# Editing an antibody against SPRY domain-containing protein 7

Target, SPRY domain-containing protein 7 from Pancrustacea: MSTVSVFCCLRGCLDGFKFNSTVPHIPRENPIQLDTAFMGYEVVIVKGGQRVCGAGAALGNAPLVQSKSYFEVKVQQGGSWSIGLATRQTDLSLTKGGMDEFSWCLCSDHIIRHNKQELYKINISNGASGEIAGIQEGDVVGVSFDHIQLKFYVNGTEIDFGVTNVKGTVYPALYVDDGAILDIILDNFNYSPPSGFEKIMLEQSLL

Starting antibody Fv: VH: EVKLVESGGDLVKPGGSLKLSCAASGFTFRRYFMSWVRQTPDKRLEWVATILLIDDLKYYPDSVKGRFTISRDNAKNTLYLQIDSLKSEDTAIYFCARGRFGRGLDYWGQGTSVTVSS VL: DIVMTQSPATLSVTPGDRVSLSCRASQTIGKVLHWYQQKSHESPRLLIKFASELVSGIPSRFSGSGSGSDFTLSINSVEPEDVGVYYCQNTRRGRLTFGGGTKLEIK

Binder residues are marked HC (heavy chain) or LC (light chain) and numbered sequentially along each chain. Unmarked residues belong to the target.

The site spans strands bearing Val44, Arg51, Cys53, Gln77, Asp177 and Ile181, and loops bearing Tyr41, Glu42, Glu137 and Asp178. Every structure and binding verdict here comes from computation, not experiment.

## Variant 1: HC R31K + LC T91Y

Problem: Is HC R31K + LC T91Y likely to strengthen binding?

Solution: No, it probably weakens it greatly. HC Arg31 originally rests on Gly179, and LC Thr91 grazes Glu42. The variant has no reliable placement, so neither edit can be singled out.

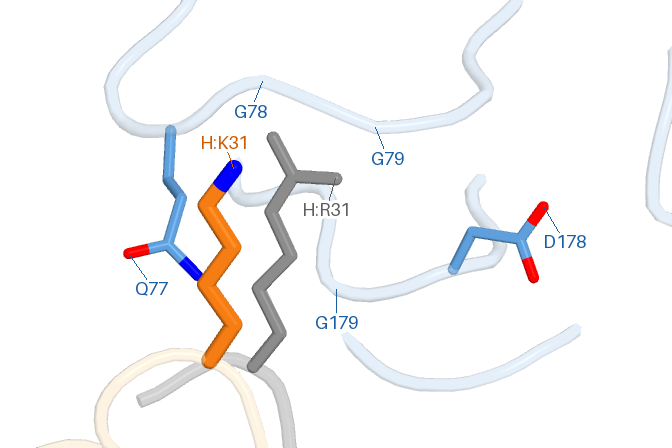
HC R31K overlaid on the earlier pose near Gly78, Asp178 and Gly179, with the old side chain gray, the new orange and the target blue. The close-ups each come from a single predicted structure, whose polar contacts are dashed; the text follows the consensus of the predictions, so the two can differ.

## Variant 2: HC I54V + LC T91D

Problem: Does HC I54V + LC T91D compromise recognition of the target?

Solution: No, predicted recognition improves, and this becomes the running best. The shorter HC Val54 keeps Arg51 and Cys53 while trading Val46 for Ile181. HC Arg31 gains Gly78, but some packing elsewhere disappears, and LC Asp91 puts a like charge beside Glu42. These mixed changes do not clearly explain the gain.

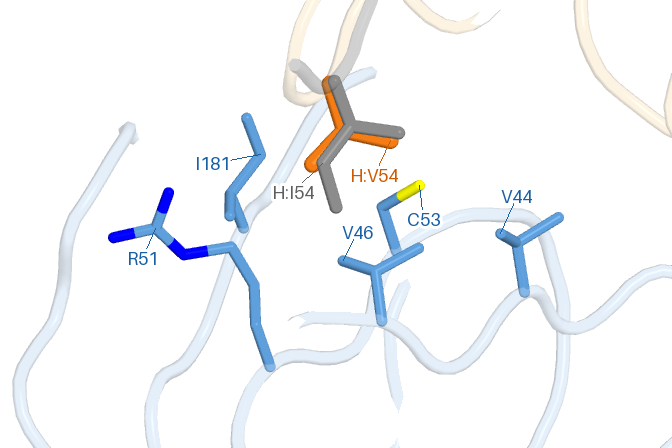
HC I54V among Val46, Arg51, Cys53 and Ile181.

## Variant 3: HC R30K + LC G94D

Problem: Predict the effect of HC R30K + LC G94D on complex formation.

Solution: Complex formation is predicted to be strongly disfavoured. In the running best, HC Arg30 hydrogen-bonds to Gln77 and pairs with Glu137, while LC Gly94 has no lasting contact. No dependable pose emerges to show which edit matters.

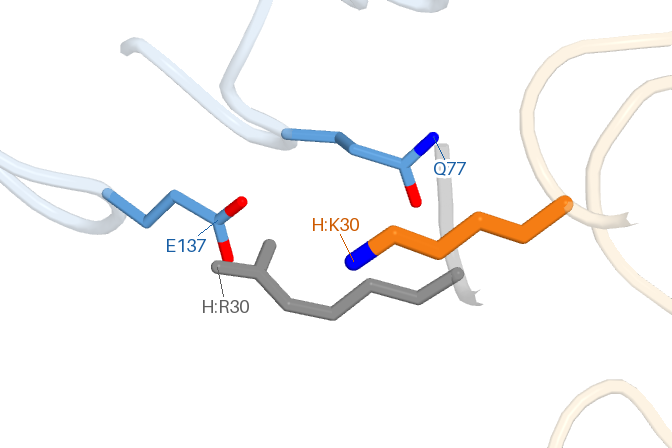
HC R30K beside Gln77 and Glu137.

## Variant 4: HC R30K

Problem: Does HC R30K alone weaken or strengthen the binder's grip?

Solution: Neither, the predicted grip is essentially unchanged, and the running best stands. HC Lys30 loses the side-chain hydrogen bond to Gln77 but keeps the backbone bond, the packing and the Glu137 salt bridge. This points to LC G94D, alone or in combination, as the trouble in variant 3. That loop may need glycine's flexibility.

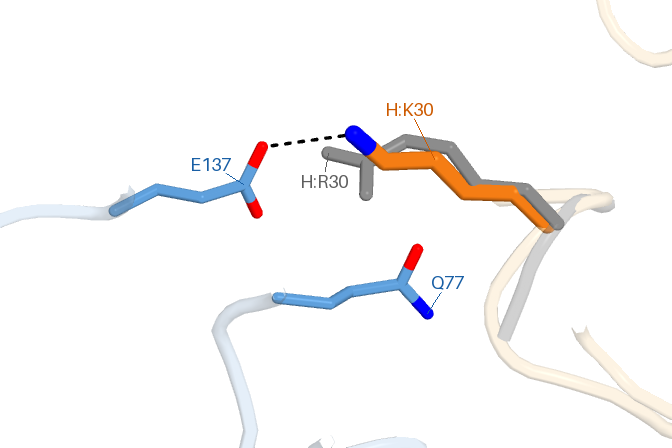
HC R30K with Gln77 and Glu137.

## Variant 5: LC R92Q + LC R93S

Problem: If LC R92Q + LC R93S were the only difference from the running best, would binding remain the same?

Solution: No, predicted binding falls sharply. LC Arg92 packs on Tyr41 and bonds to its backbone, while LC Arg93 bonds to the backbones of Gly40, Tyr41 and Val43. The variant finds no convincing pose, perhaps because shorter, neutral side chains cannot rebuild this network.

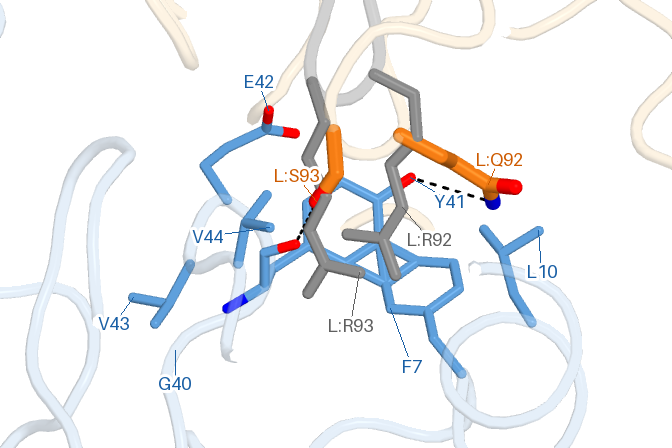
LC R92Q and LC R93S along Gly40, Tyr41, Glu42 and Val43.

## Variant 6: HC D55K + HC F101Y

Problem: If the binder carried HC D55K + HC F101Y, would binding get stronger?

Solution: No, it is expected to weaken severely. HC Asp55 pairs with Arg51 near Lys47, and HC Phe101 lies against Glu42, Val44, Cys53 and Gly54. Charge reversal or the added hydroxyl could interfere, but without a trustworthy pose the cause stays open.

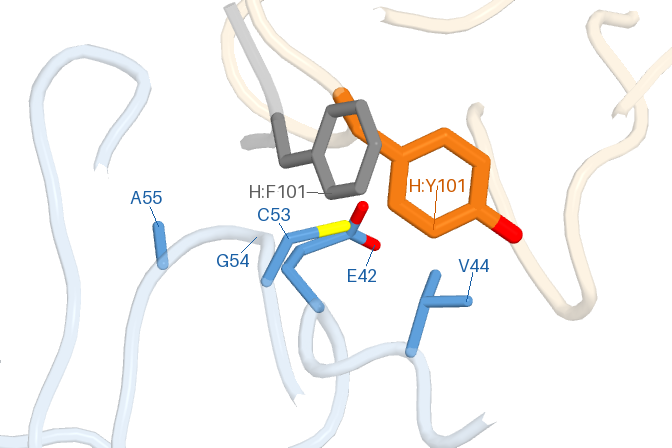
HC F101Y overlaid on the earlier pose near Val44, Cys53 and Gly54.

## Variant 7: HC R30A + HC L53V

Problem: Is HC R30A + HC L53V likely to strengthen binding?

Solution: No, it probably weakens it considerably. HC Ala30 gives up the Glu137 salt bridge and the Gln77 hydrogen bonds. HC Val53 loses leucine's packing on Gly179 and only brushes Gln77 and Ile181. Either shortening could be costly.

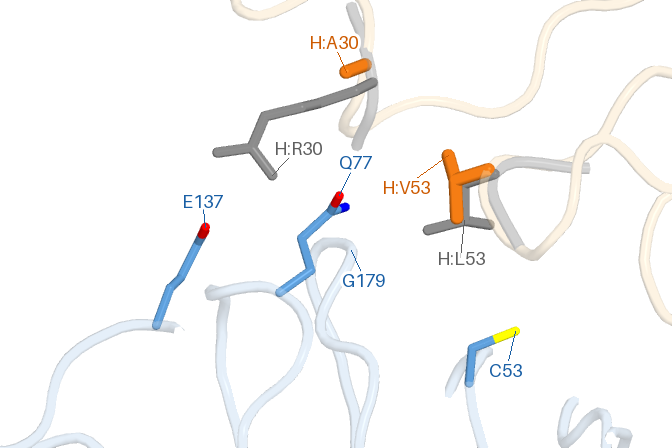
HC R30A and HC L53V near Cys53, Gln77, Glu137 and Gly179.

## Variant 8: LC D91Y

Problem: Does LC D91Y compromise recognition of the target?

Solution: Yes, predicted recognition is badly compromised. The edit removes the like charge beside Glu42, yet leaves no reliable pose. The ring may be too bulky where threonine and aspartate fit, which could also account for variant 1.

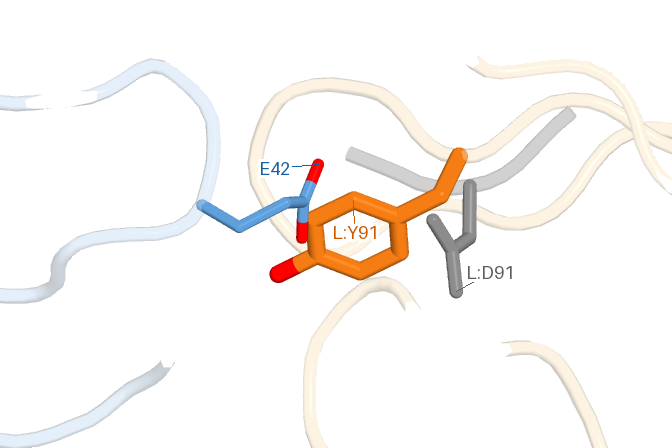
LC D91Y overlaid on the earlier pose beside Glu42.

## Variant 9: LC G30R

Problem: Predict the effect of LC G30R on complex formation.

Solution: Complex formation is predicted to be favoured, giving a new running best. LC Gly30 has no steady contact, whereas LC Arg30 packs on Tyr41. Arginine's long chain and flat, charged tip suit an aromatic ring, which plausibly explains the gain.

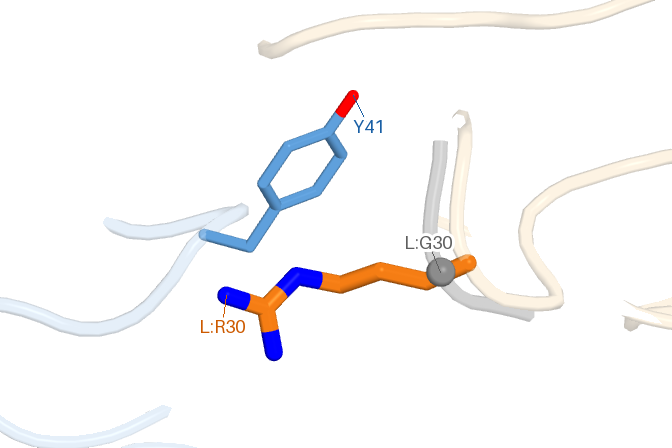
LC G30R beside Tyr41.

## Variant 10: HC D55R

Problem: Does HC D55R weaken or strengthen the binder's grip?

Solution: It greatly weakens the modelled grip. The Arg51 salt bridge vanishes, and HC Arg55 finds no stable partner. HC Val54 also loses Arg51 and Ile181, and HC Phe101 loses Val44. As with lysine in variant 6, a positive charge seems ill suited to this basic patch.

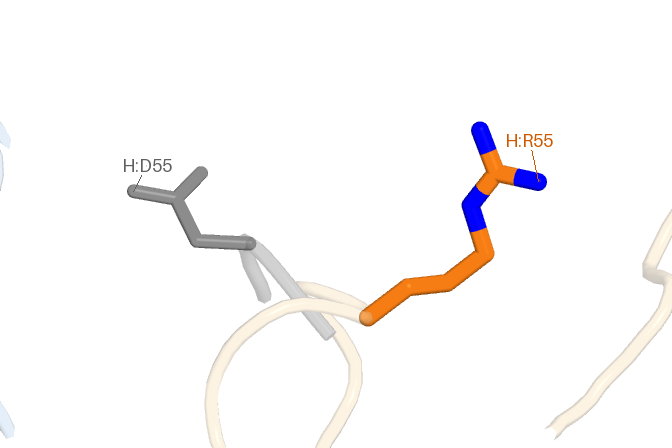
HC D55R with the old binder overlaid on the new pose and no target residue close enough to draw.

## Variant 11: LC I29Q + LC V32I

Problem: If LC I29Q + LC V32I were the only difference from the running best, would binding remain the same?

Solution: No, predicted binding drops steeply, with no credible pose. Beforehand, LC Ile29 skims Tyr41 and LC Val32 packs against it. A polar glutamine might unsettle the loop, or isoleucine might fit poorly, but the contacts cannot decide.

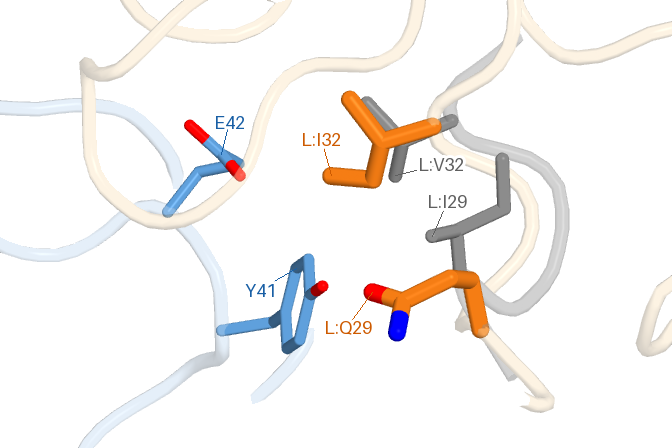
LC I29Q and LC V32I overlaid on the earlier pose near Tyr41 and Glu42.

## Variant 12: HC G102T + HC R103Y

Problem: If the binder carried HC G102T + HC R103Y, would binding get stronger?

Solution: No, it is expected to become much weaker. HC Gly102 lightly touches Glu42, and HC Arg103 forms a salt bridge with Asp177. Tyrosine cannot supply that charge, and threonine may crowd the loop. The variant's placement is too uncertain to test either idea.

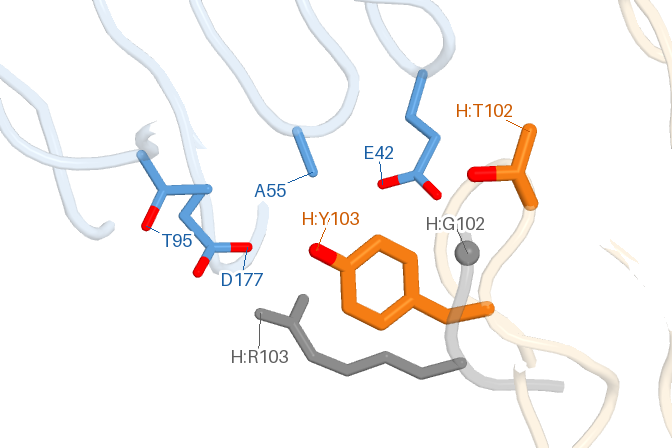
HC G102T and HC R103Y near Glu42, Ala55 and Asp177.

## Variant 13: HC G102S + LC R92L

Problem: Is HC G102S + LC R92L likely to strengthen binding?

Solution: No, it probably weakens it drastically, and no pose is dependable. Leucine's side chain cannot replace the hydrogen bond from LC Arg92 to the Tyr41 backbone, and HC Ser102 adds bulk near Glu42. Both positions now feature in repeated losses, though never alone.

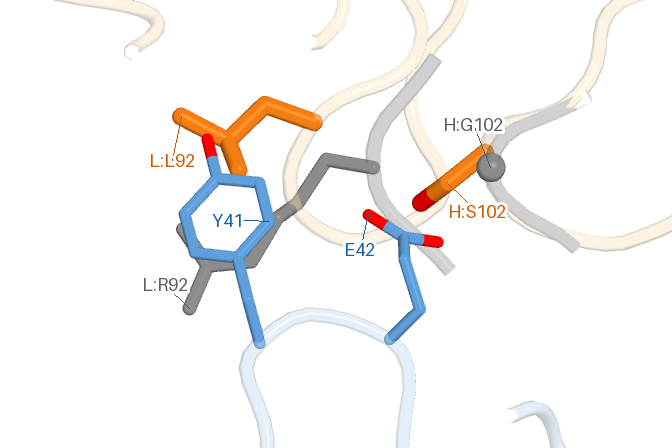
HC G102S and LC R92L overlaid on the earlier pose near Tyr41 and Glu42.

## Variant 14: HC L53A + HC F101Y

Problem: Does HC L53A + HC F101Y compromise recognition of the target?

Solution: Yes, predicted recognition suffers heavily. HC Ala53 loses Gly179 and Ile181, while HC Tyr101 keeps Gly54 but loses Val44. LC Arg93 also drops its bond to Gly40. Thinner packing is a plausible cause, with either edit potentially responsible.

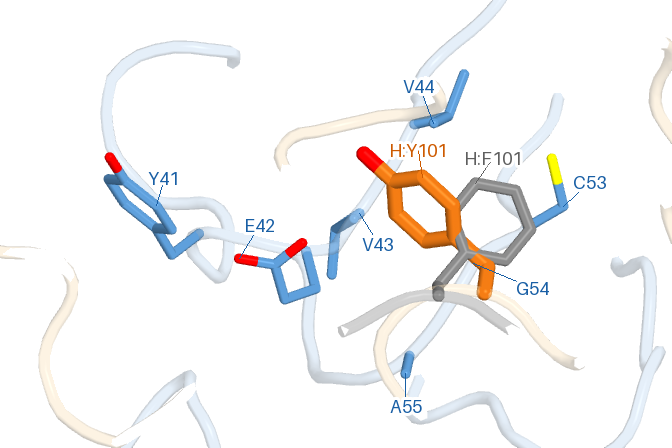
HC F101Y near Val44, Cys53 and Gly54.

## Variant 15: HC L53Y + LC V32L

Problem: Predict the effect of HC L53Y + LC V32L on complex formation.

Solution: Complex formation is predicted to be favoured, and both edits are kept. HC Tyr53 retains Gly179 and Ile181, adds Cys53 and hydrogen-bonds to the Gly54 backbone. LC Leu32 extends from Tyr41 to Glu42. New salt bridges join HC Asp55 to Lys47 and LC Arg92 to Glu42, although HC Leu52 and HC Arg30 lose some packing. Fuller coverage may explain the gain, but the edits cannot be credited separately.

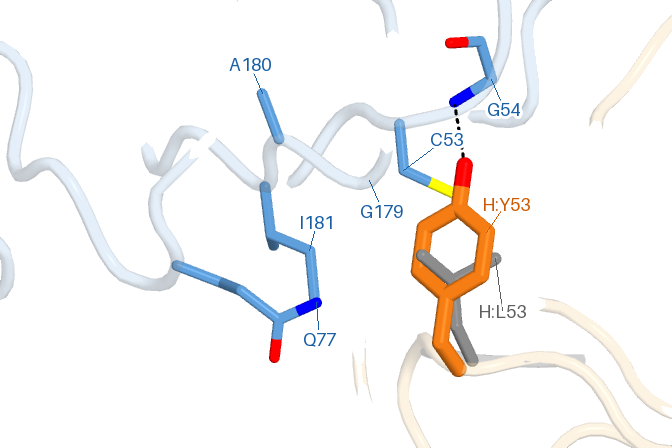
HC L53Y among Cys53, Gly54, Gly179 and Ile181.

## The resulting design

The overall best is variant 15: VH: EVKLVESGGDLVKPGGSLKLSCAASGFTFRRYFMSWVRQTPDKRLEWVATILYVDDLKYYPDSVKGRFTISRDNAKNTLYLQIDSLKSEDTAIYFCARGRFGRGLDYWGQGTSVTVSS VL: DIVMTQSPATLSVTPGDRVSLSCRASQTIRKLLHWYQQKSHESPRLLIKFASELVSGIPSRFSGSGSGSDFTLSINSVEPEDVGVYYCQNDRRGRLTFGGGTKLEIK

It carries HC L53Y + HC I54V + LC G30R + LC V32L + LC T91D. Its interface is confidently modelled, and its predicted binding far exceeds the starting design's.

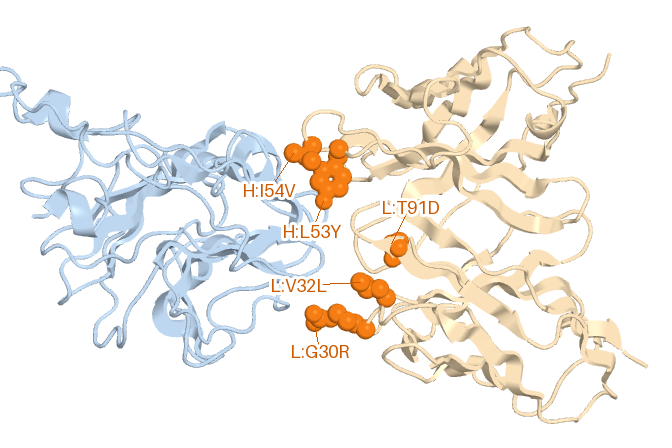
The final complex, with the target pale blue, the binder pale orange and the changed side chains as orange spheres.

## What this target wants

The predictions favour complementary charges: HC Asp55 against Lys47 and Arg51, arginine or lysine at HC 30 against Glu137, and HC Arg100 and HC Arg103 against Asp177 and Asp178.

For packing, they favour HC Tyr53 and HC Val54 over Cys53 and Ile181, with HC Phe101 on Val44 and Gly54. Around Tyr41, LC Arg30 and LC Leu32 provide cover, while LC Arg92 and LC Arg93 hydrogen-bond to the target's backbone.

The clearest things to avoid are a positive charge at HC 55 and tyrosine at LC 91. Paired edits also suggest caution about shrinking HC 53, placing tyrosine at HC 101, removing the interface's positive charges, or replacing HC Gly102 or LC Gly94.